A minibinder against a bacterial core-binding domain

An arginine juts from one helix of the target, right beside a low patch of alanine and glycine, offering a binder both a charged tip to pair with and a long stem to lean on. The target is a bacterial core-binding (CB) domain-containing protein, and the binder is a minibinder of 72 residues. All structures and binding effects described here are computed rather than measured.

Target sequence: MSALLRTKFTNHMTLRGFSPKTKEAYIGTVARLAGYFHKSPDRLSNDQIQAYLLHLINERKLAWSSVNVVFSGLRCFYSNVLKWDKTLFHIPPRSGQKKLPKLLSLEQVHRKLKATAYKKIN

Starting binder: STIIEQIRENQQKLSDYLTILDMLPGLGDDDDEDSGVSAEDKAEARRITAETTPAAIATRARITALTIELLQ

The predicted pose of the binder on its target:
Amino acid sequence: MSALLRTKFTNHMTLRGFSPKTKEAYIGTVARLAGYFHKSPDRLSNDQIQAYLLHLINERKLAWSSVNVVFSGLRCFYSNVLKWDKTLFHIPPRSGQKKLPKLLSLEQVHRKLKATAYKKIN
Amino acid sequence: STIIEQIRENQQKLSDYLTILDMLPGLGDDDDEDSGVSAEDKAEARRITAETTPAAIATRARITALTIELLQ
Repeated sequence: MSALLRTKFTNHMTLRGFSPKTKEAYIGTVARLAGYFHKSPDRLSNDQIQAYLLHLINERKLAWSSVNVVFSGLRCFYSNVLKWDKTLFHIPPRSGQKKLPKLLSLEQVHRKLKATAYKKIN
Repeated sequence: STIIEQIRENQQKLSDYLTILDMLPGLGDDDDEDSGVSAEDKAEARRITAETTPAAIATRARITALTIELLQ
């Protein structure tokens, strides 16, 4: 069952003509999201995916272009492999102006994210 | 919860862990800078693998123990 998701995603991206680098990046993005929550990616909600993107922006402080690669890979997976009718998670647009404001309090953001995802594995 | 419920819960955990491990890049991803995955992301993937592998093994062992208990 679990091997099916990797194969389905790889096959979809191959049929879309994606480069080997893009395919590797997108699979890795889904895998790290799933690892962050300790759950198979098909058991995650829009709210959890949104919280993960917020974590990348506010705690990991990734540049917009890096977050956009993650966002693109996740939209591709959830829309095309899991067949979600609507993907409701989003990132801010890349205006020519500035990156998202950085949060100073990681504990506040971590409280919500870690309560659901970052539990010690038993 | 019942032994049957505990078995189901641990089966779900094991399925989740195995799915994560299946999707993570293999250890042979130590290739050069032409990879589609950054060094930081590879390091994160290695941390997840190191954490998830023993959890999966322990969960499988827990399922076995619960199954034996149920059949007694």

That arginine is the target's Arg32, and the patch is formed by Ala31, Ala34 and Gly35. The binder's second helix lays Asp41, Glu44 and Ile48 against Arg32, while its Glu40 and Glu44 pair with target Arg60. Its first helix covers the patch with Ile20, Met23 and Leu24, and sets Asp16 against a target loop carrying Ser40 and Arg43. The loop joining the two binder helices reaches target Glu24.

Each step makes two substitutions in the parent, the best design so far. The substituted residues are always the binder's, and the partners they touch are the target's.

We begin with Y17D and V37S. Tyr17, in the first helix, only grazes His38, and Val37, in the loop, rests on Glu24. The predicted interface is far worse than the parent's. The variant cannot be placed reliably, so there are no new contacts to read. Both substitutions remove nonpolar surface, which may support the binder's own fold as well as the interface.

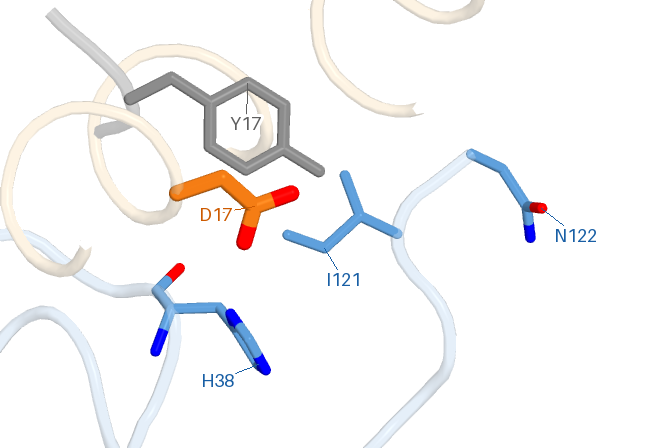
Y17D overlaid on the parent's pose, with the old side chain gray, the new one orange, and target His38, Ile121 and Asn122 blue. Dashes in these pictures mark polar contacts in a single prediction; the text follows the consensus of the predictions, so the two can differ.

Next come L24Y and I48N. Leu24 sits on Ala31, and Ile48 lies against Arg32 and Gly35. Modelled engagement of the target wanes. Tyr24 contacts Ala31 and Arg32 and hydrogen bonds to the Ala31 backbone, and binder Asp41 gains a salt bridge to Arg60. However, Asn48 hardly reaches its partners, and binder Met23 leaves Pro41. The lost packing probably outweighs the added polar contacts.

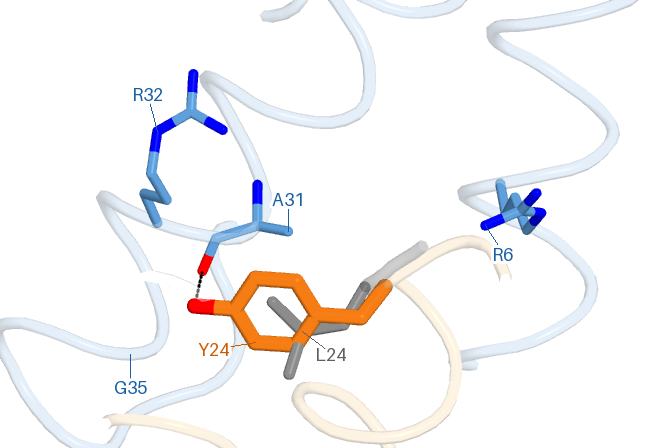
L24Y beside target Arg6, Ala31, Arg32 and Gly35.

The third step pairs I20M with D29N. Ile20 nestles among Ala34, Gly35, His38 and Lys39, whereas Asp29, in the loop, has no steady partner. This variant is predicted to bind far worse, and no dependable pose emerges. I suspect flexible methionine fits the shallow patch less well than compact isoleucine, though an effect of Asn29 on the loop cannot be excluded.

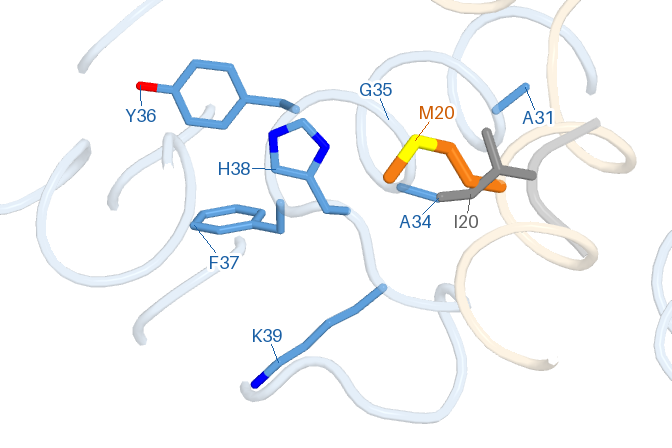
I20M overlaid on the parent's pose, near target Ala34, Gly35, His38 and Lys39.

Y17V and I20R alter the light touch of Tyr17 on His38 and the seat of Ile20 on the patch. So edited, the binder is expected to bind much less strongly. Its placement is uncertain, but arginine would bring a long, charged side chain onto a largely nonpolar surface next to target Lys39, a plausible mismatch.

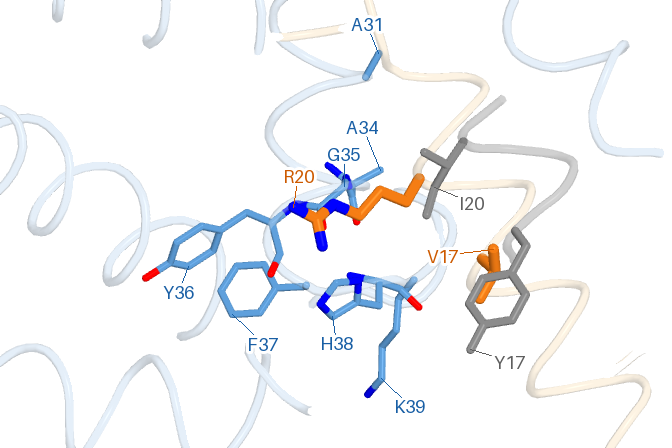
I20R and Y17V overlaid on the parent's pose, near target Ala34, Gly35, His38 and Lys39.

E44D and I48G both fall in the second helix, where Glu44 leans on Arg32 and pairs with Arg60, and Ile48 covers Arg32 and Gly35. Incorporating them is predicted to reduce affinity sharply, and the complex is left ill defined. Aspartate keeps the charge but shortens the reach, while glycine removes a side chain and tends to loosen helices. Either could be responsible.

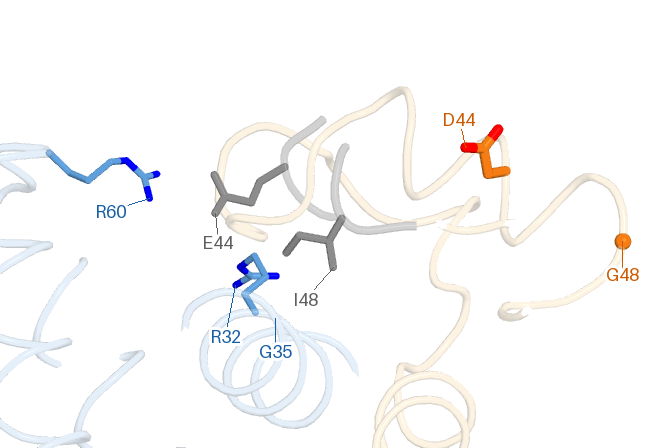
E44D and I48G overlaid on the parent's pose, near target Arg32, Gly35 and Arg60.

The sixth step makes G36A and E40D. Gly36, in the loop, hydrogen bonds through its backbone to Glu24, and Glu40 forms a salt bridge with Arg60. Predicted affinity rises, and this variant becomes the parent. Ala36 keeps the backbone bond and adds packing against Lys21 and Glu24. Asp40 scarcely reaches Arg60, but binder Asp41 now pairs with it. The gain may come from the added methyl group or from the rearranged charges.

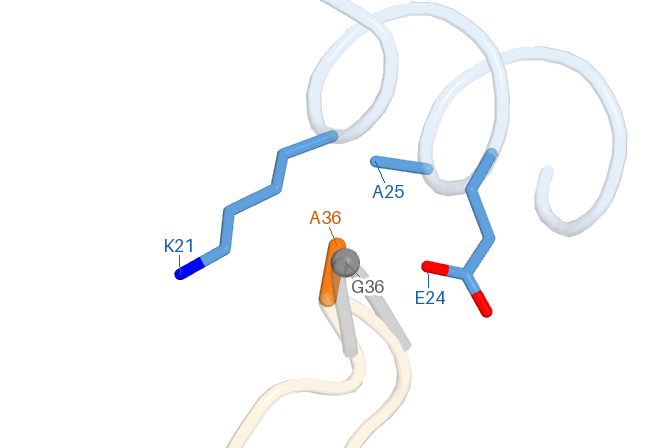
G36A beside target Lys21, Glu24 and Ala25.

Y17F and E44L follow. Tyr17 still just brushes His38, and in this parent Glu44 forms salt bridges with both Arg32 and Arg60. The computed interface is far poorer than the parent's, with no trustworthy arrangement of the chains. Leucine cannot pair with either arginine, which seems a likelier cause than the missing tyrosine hydroxyl.

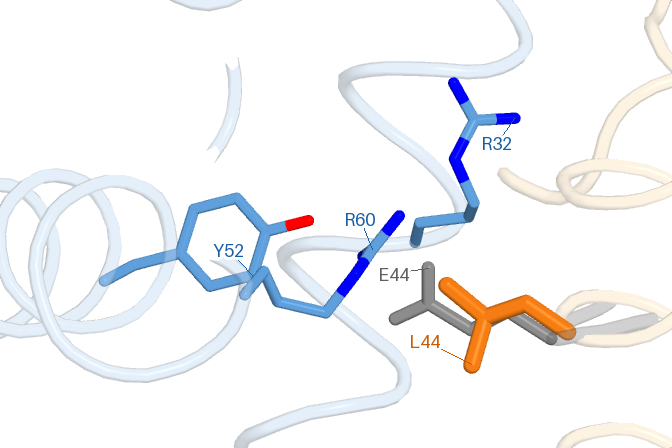
E44L overlaid on the parent's pose, near target Arg32, Tyr52 and Arg60.

Now take D16G and L24T. Asp16 lies against Lys39, Ser40 and Arg43, hydrogen bonding to the Ser40 backbone and forming a salt bridge with Arg43, while Leu24 covers Ala31. Modelled engagement drops steeply, and the binder finds no clear seat. Glycine can make neither of the aspartate's polar contacts, and threonine offers less nonpolar surface than leucine, so both may contribute.

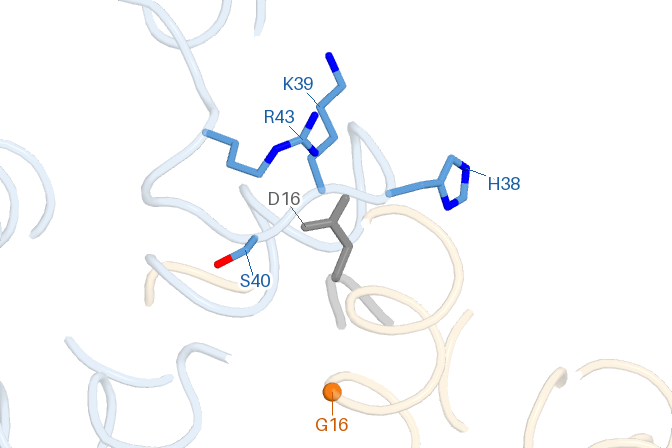
D16G overlaid on the parent's pose, near target Lys39, Ser40 and Arg43.

Q12I and D16Y change successive turns of the first helix, where Gln12 rests on Arg43 and Asp16 holds both Arg43 and the Ser40 backbone. The variant is predicted to bind much worse. There is no reliable structure to inspect, but a bulky neutral ring is probably a poor replacement for a small carboxylate tucked against a loop.

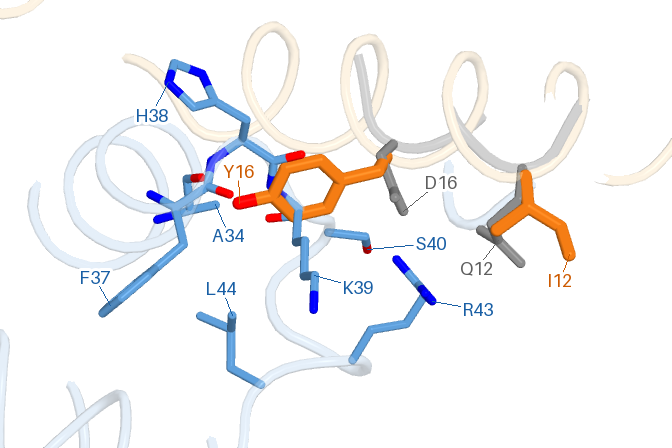
D16Y and Q12I overlaid on the parent's pose, near target Lys39, Ser40 and Arg43.

The tenth step, I20T with L24A, concerns the patch, where Ile20 covers Ala34 and Gly35 and Leu24 covers Ala31. With these substitutions the binder is expected to hold far less strongly, and its position is unresolved. Because the target's side chains are so small here, the binder presumably has to supply the nonpolar bulk, and both changes take some away.

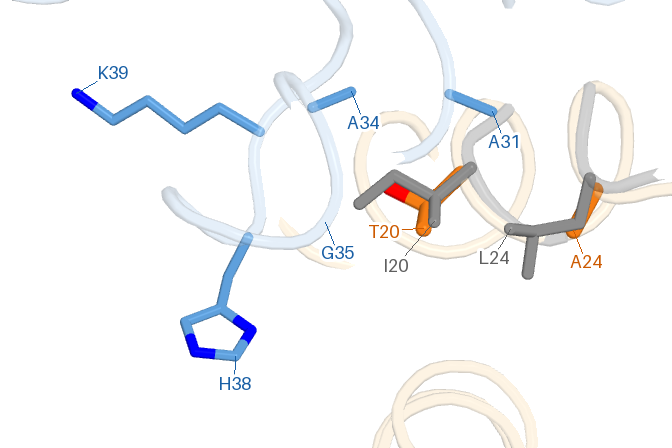
I20T and L24A overlaid on the parent's pose, near target Ala31, Ala34 and Gly35.

Then come D22P and E44R. Asp22, late in the first helix, skims Ala3 and Arg6, and Glu44 bridges Arg32 and Arg60. Incorporating the pair is predicted to cut affinity severely, and no convincing complex forms. Arg44 would face two like charges, and proline could distort the helix, giving two plausible causes that this step cannot separate.

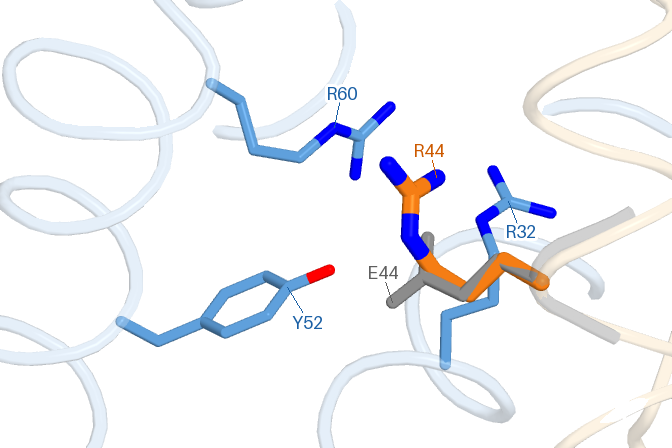
E44R overlaid on the parent's pose, near target Arg32, Tyr52 and Arg60.

D22E and A36P replace Asp22, with its faint contacts to Ala3 and Arg6, and Ala36, which touches Lys21 and bonds to Glu24. Computed engagement weakens. Glu22 now lies against Arg6 and Pro36 still meets Lys21, but position 36 loses its contacts with Glu24, and the hydrogen bond from binder Ser35 goes too. Proline has no backbone NH to donate, which probably explains why the loop lets go of the glutamate.

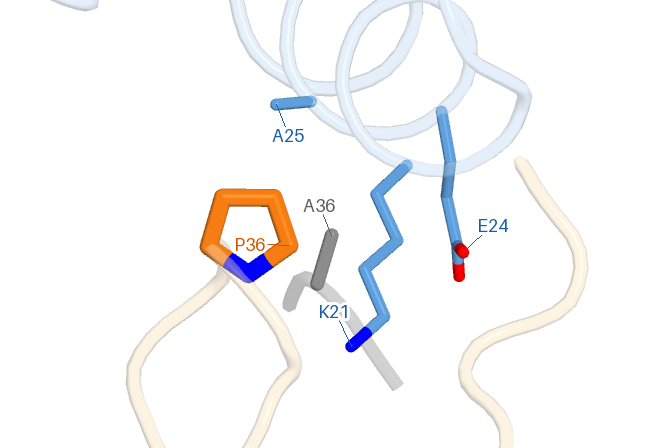
A36P beside target Lys21, Glu24 and Ala25.

Q12E and D16Y return to Gln12 and Asp16, the two residues that meet Arg43. This variant is predicted to bind far worse and cannot be positioned with any certainty. An acid at position 12 apparently does not make up for losing the one at 16, perhaps because it cannot also reach the target's Ser40 backbone.

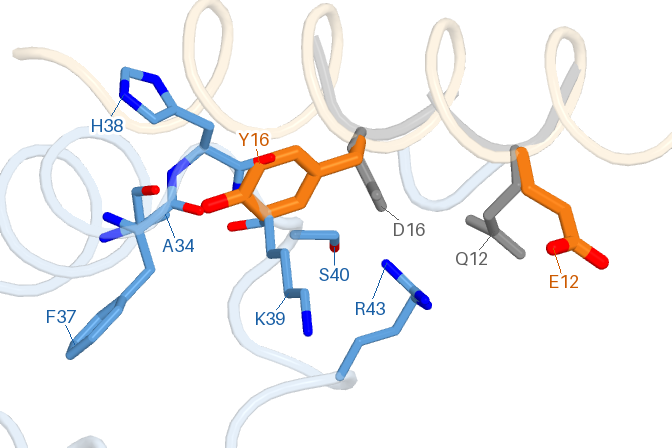
D16Y and Q12E overlaid on the parent's pose, near target Lys39, Ser40 and Arg43.

The fourteenth step combines D16Y with L18F. Asp16 grips Ser40 and Arg43, while Leu18 makes only glancing contact with Met1. So changed, the binder is expected to bind much more weakly, again without a settled pose. Tyr16 has now fared badly with three different companions, which points to it as the cause, although it is never tested alone.

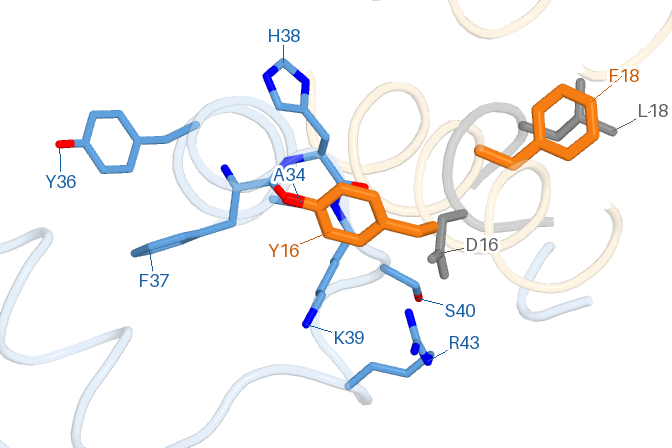
D16Y and L18F overlaid on the parent's pose, near target His38, Lys39, Ser40 and Arg43.

P25K and A36G both lie in the loop. Pro25 is only just in contact with Arg6, and Ala36 rests on Lys21 and Glu24. Incorporating them is predicted to boost affinity, and both are carried forward. Lys25 hydrogen bonds through its backbone to Arg6, and the restored Gly36 keeps the bond to Glu24 while giving up the packing. Elsewhere, binder Leu27 settles on Ile27 and binder Asp22 on Ala3. Against that, binder Met23 loses its packing on Arg6, binder Asp41 loses its bridge to Arg60, and binder Asp32 approaches the like-charged Glu24. Removing proline may let the loop reseat, which could matter more than the lysine's charge.

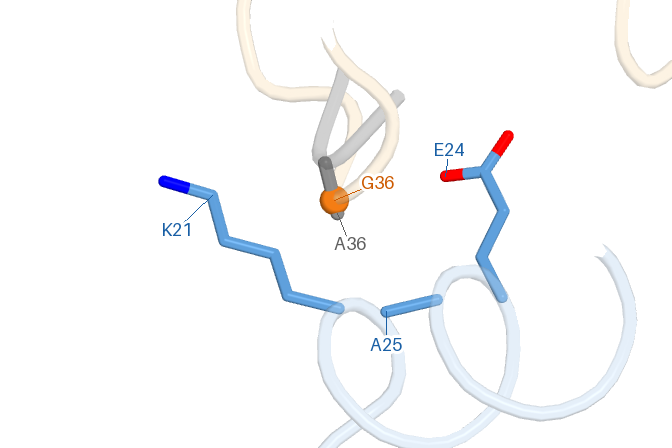
A36G beside target Lys21, Glu24 and Ala25.

Next are V37N and D41Q. Val37 leans on Glu24, and Asp41 lies against Arg32 and forms a salt bridge with it. Predicted affinity rises, making this the new parent. Asn37 hydrogen bonds to both the Glu24 backbone and Arg32, while Gln41 keeps the packing on Arg32 without the salt bridge. Tying the loop to two points on one target helix plausibly accounts for the gain, though neither substitution is isolated.

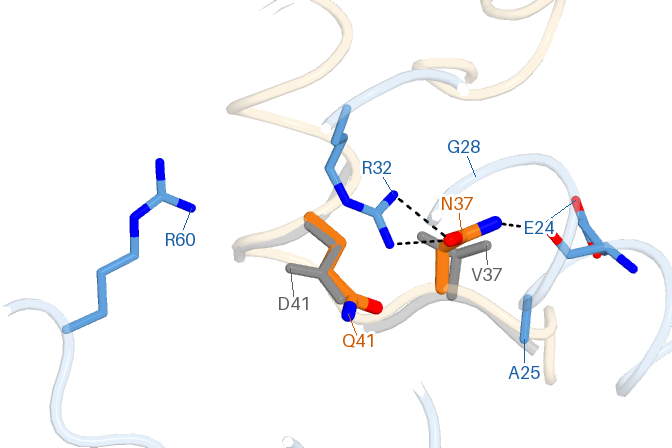
V37N and D41Q beside target Glu24, Gly28, Arg32 and Arg60.

K25R and E44Q alter Lys25, whose backbone bonds to Arg6, and Glu44, which rests on Arg32 and pairs with Arg60. The modelled interface is far worse than the parent's, and its geometry is in doubt. Arginine should be able to make the same backbone bond, so suspicion falls on Gln44, which has nearly the shape of glutamate but lacks the charge.

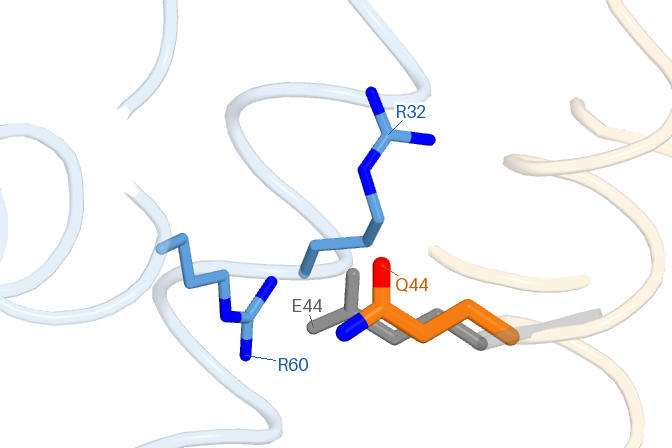
E44Q overlaid on the parent's pose, near target Arg32 and Arg60.

D22I and Q41W replace Asp22, whose backbone bonds to Arg6, and Gln41, which lies along Arg32. Predicted engagement falls away sharply, leaving no contacts we can trust. Tryptophan may be too large for the space beside the target's Arg32, and isoleucine removes an acid near its Arg6, but the cause remains open.

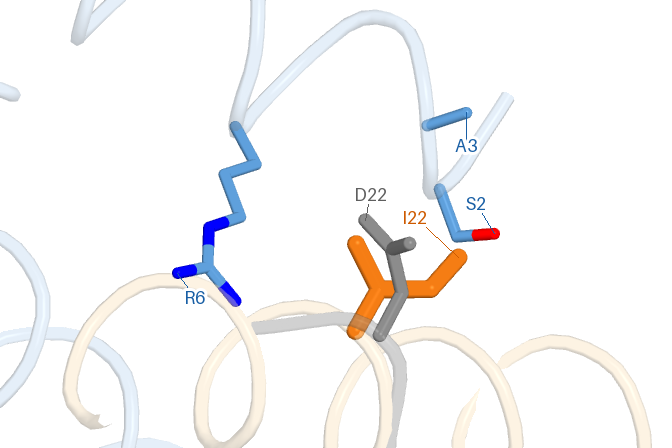
D22I overlaid on the parent's pose, near target Ser2, Ala3 and Arg6.

Q12Y and Q41D exchange two glutamines, Gln12 on Arg43 and Gln41 on Arg32. The variant is predicted to bind far worse and has no well-defined pose. Earlier parents carry Asp41 comfortably, so Tyr12 is the likelier culprit, although aspartate may behave differently now that the binder has Asn37.

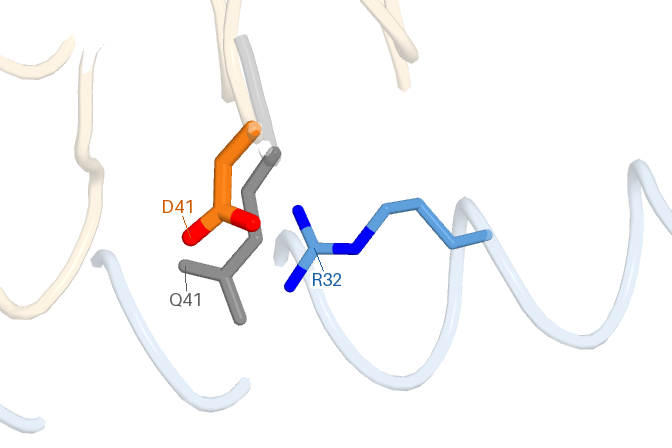
Q41D overlaid on the parent's pose, near target Arg32.

The best design overall comes from the sixteenth step. It differs from the start by P25K, V37N, E40D and D41Q, position 36 having returned to glycine. It is predicted to bind far better than the starting binder, and its interface is modelled with confidence.

Final binder: STIIEQIRENQQKLSDYLTILDMLKGLGDDDDEDSGNSADQKAEARRITAETTPAAIATRARITALTIELLQ

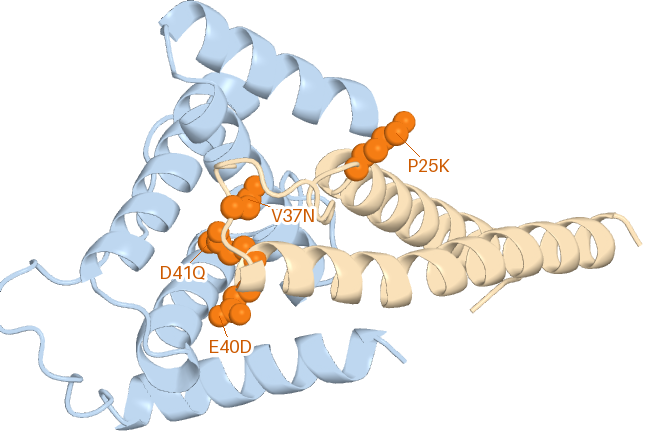
The final complex, with the target pale blue, the binder pale orange, and side chains that differ from the start as orange spheres.

For this target, the predictions favor a nonpolar center flanked by two acids. The binder's Ile20, Met23, Leu24 and Ile48 cover the low surface around target Ala31 and Gly35. On one side, binder Asp16 holds the Ser40 backbone and Arg43, supported by the binder's Gln12 and Thr19. On the other, binder Glu44 lies along Arg32 and reaches Arg60. The binder's loop does best with a backbone free to bond to Arg6 at position 25, glycine or alanine at 36 to bond to Glu24, and asparagine at 37, which shares Arg32 with a glutamine at 41.

Since the substitutions come in pairs, the cautions are inferences. The predictions argue against removing the acid at 16, against shortening, neutralizing or reversing the one at 44, and against replacing Ile20 or putting small or polar residues at 24 and 48. Proline at 22 or 36 and large aromatics at 12 or 41 also look unfavorable. Yet the best design gives up the starting salt bridges at 40 and 41, so even on this arginine-rich surface, where an acid sits appears to matter more than how many there are.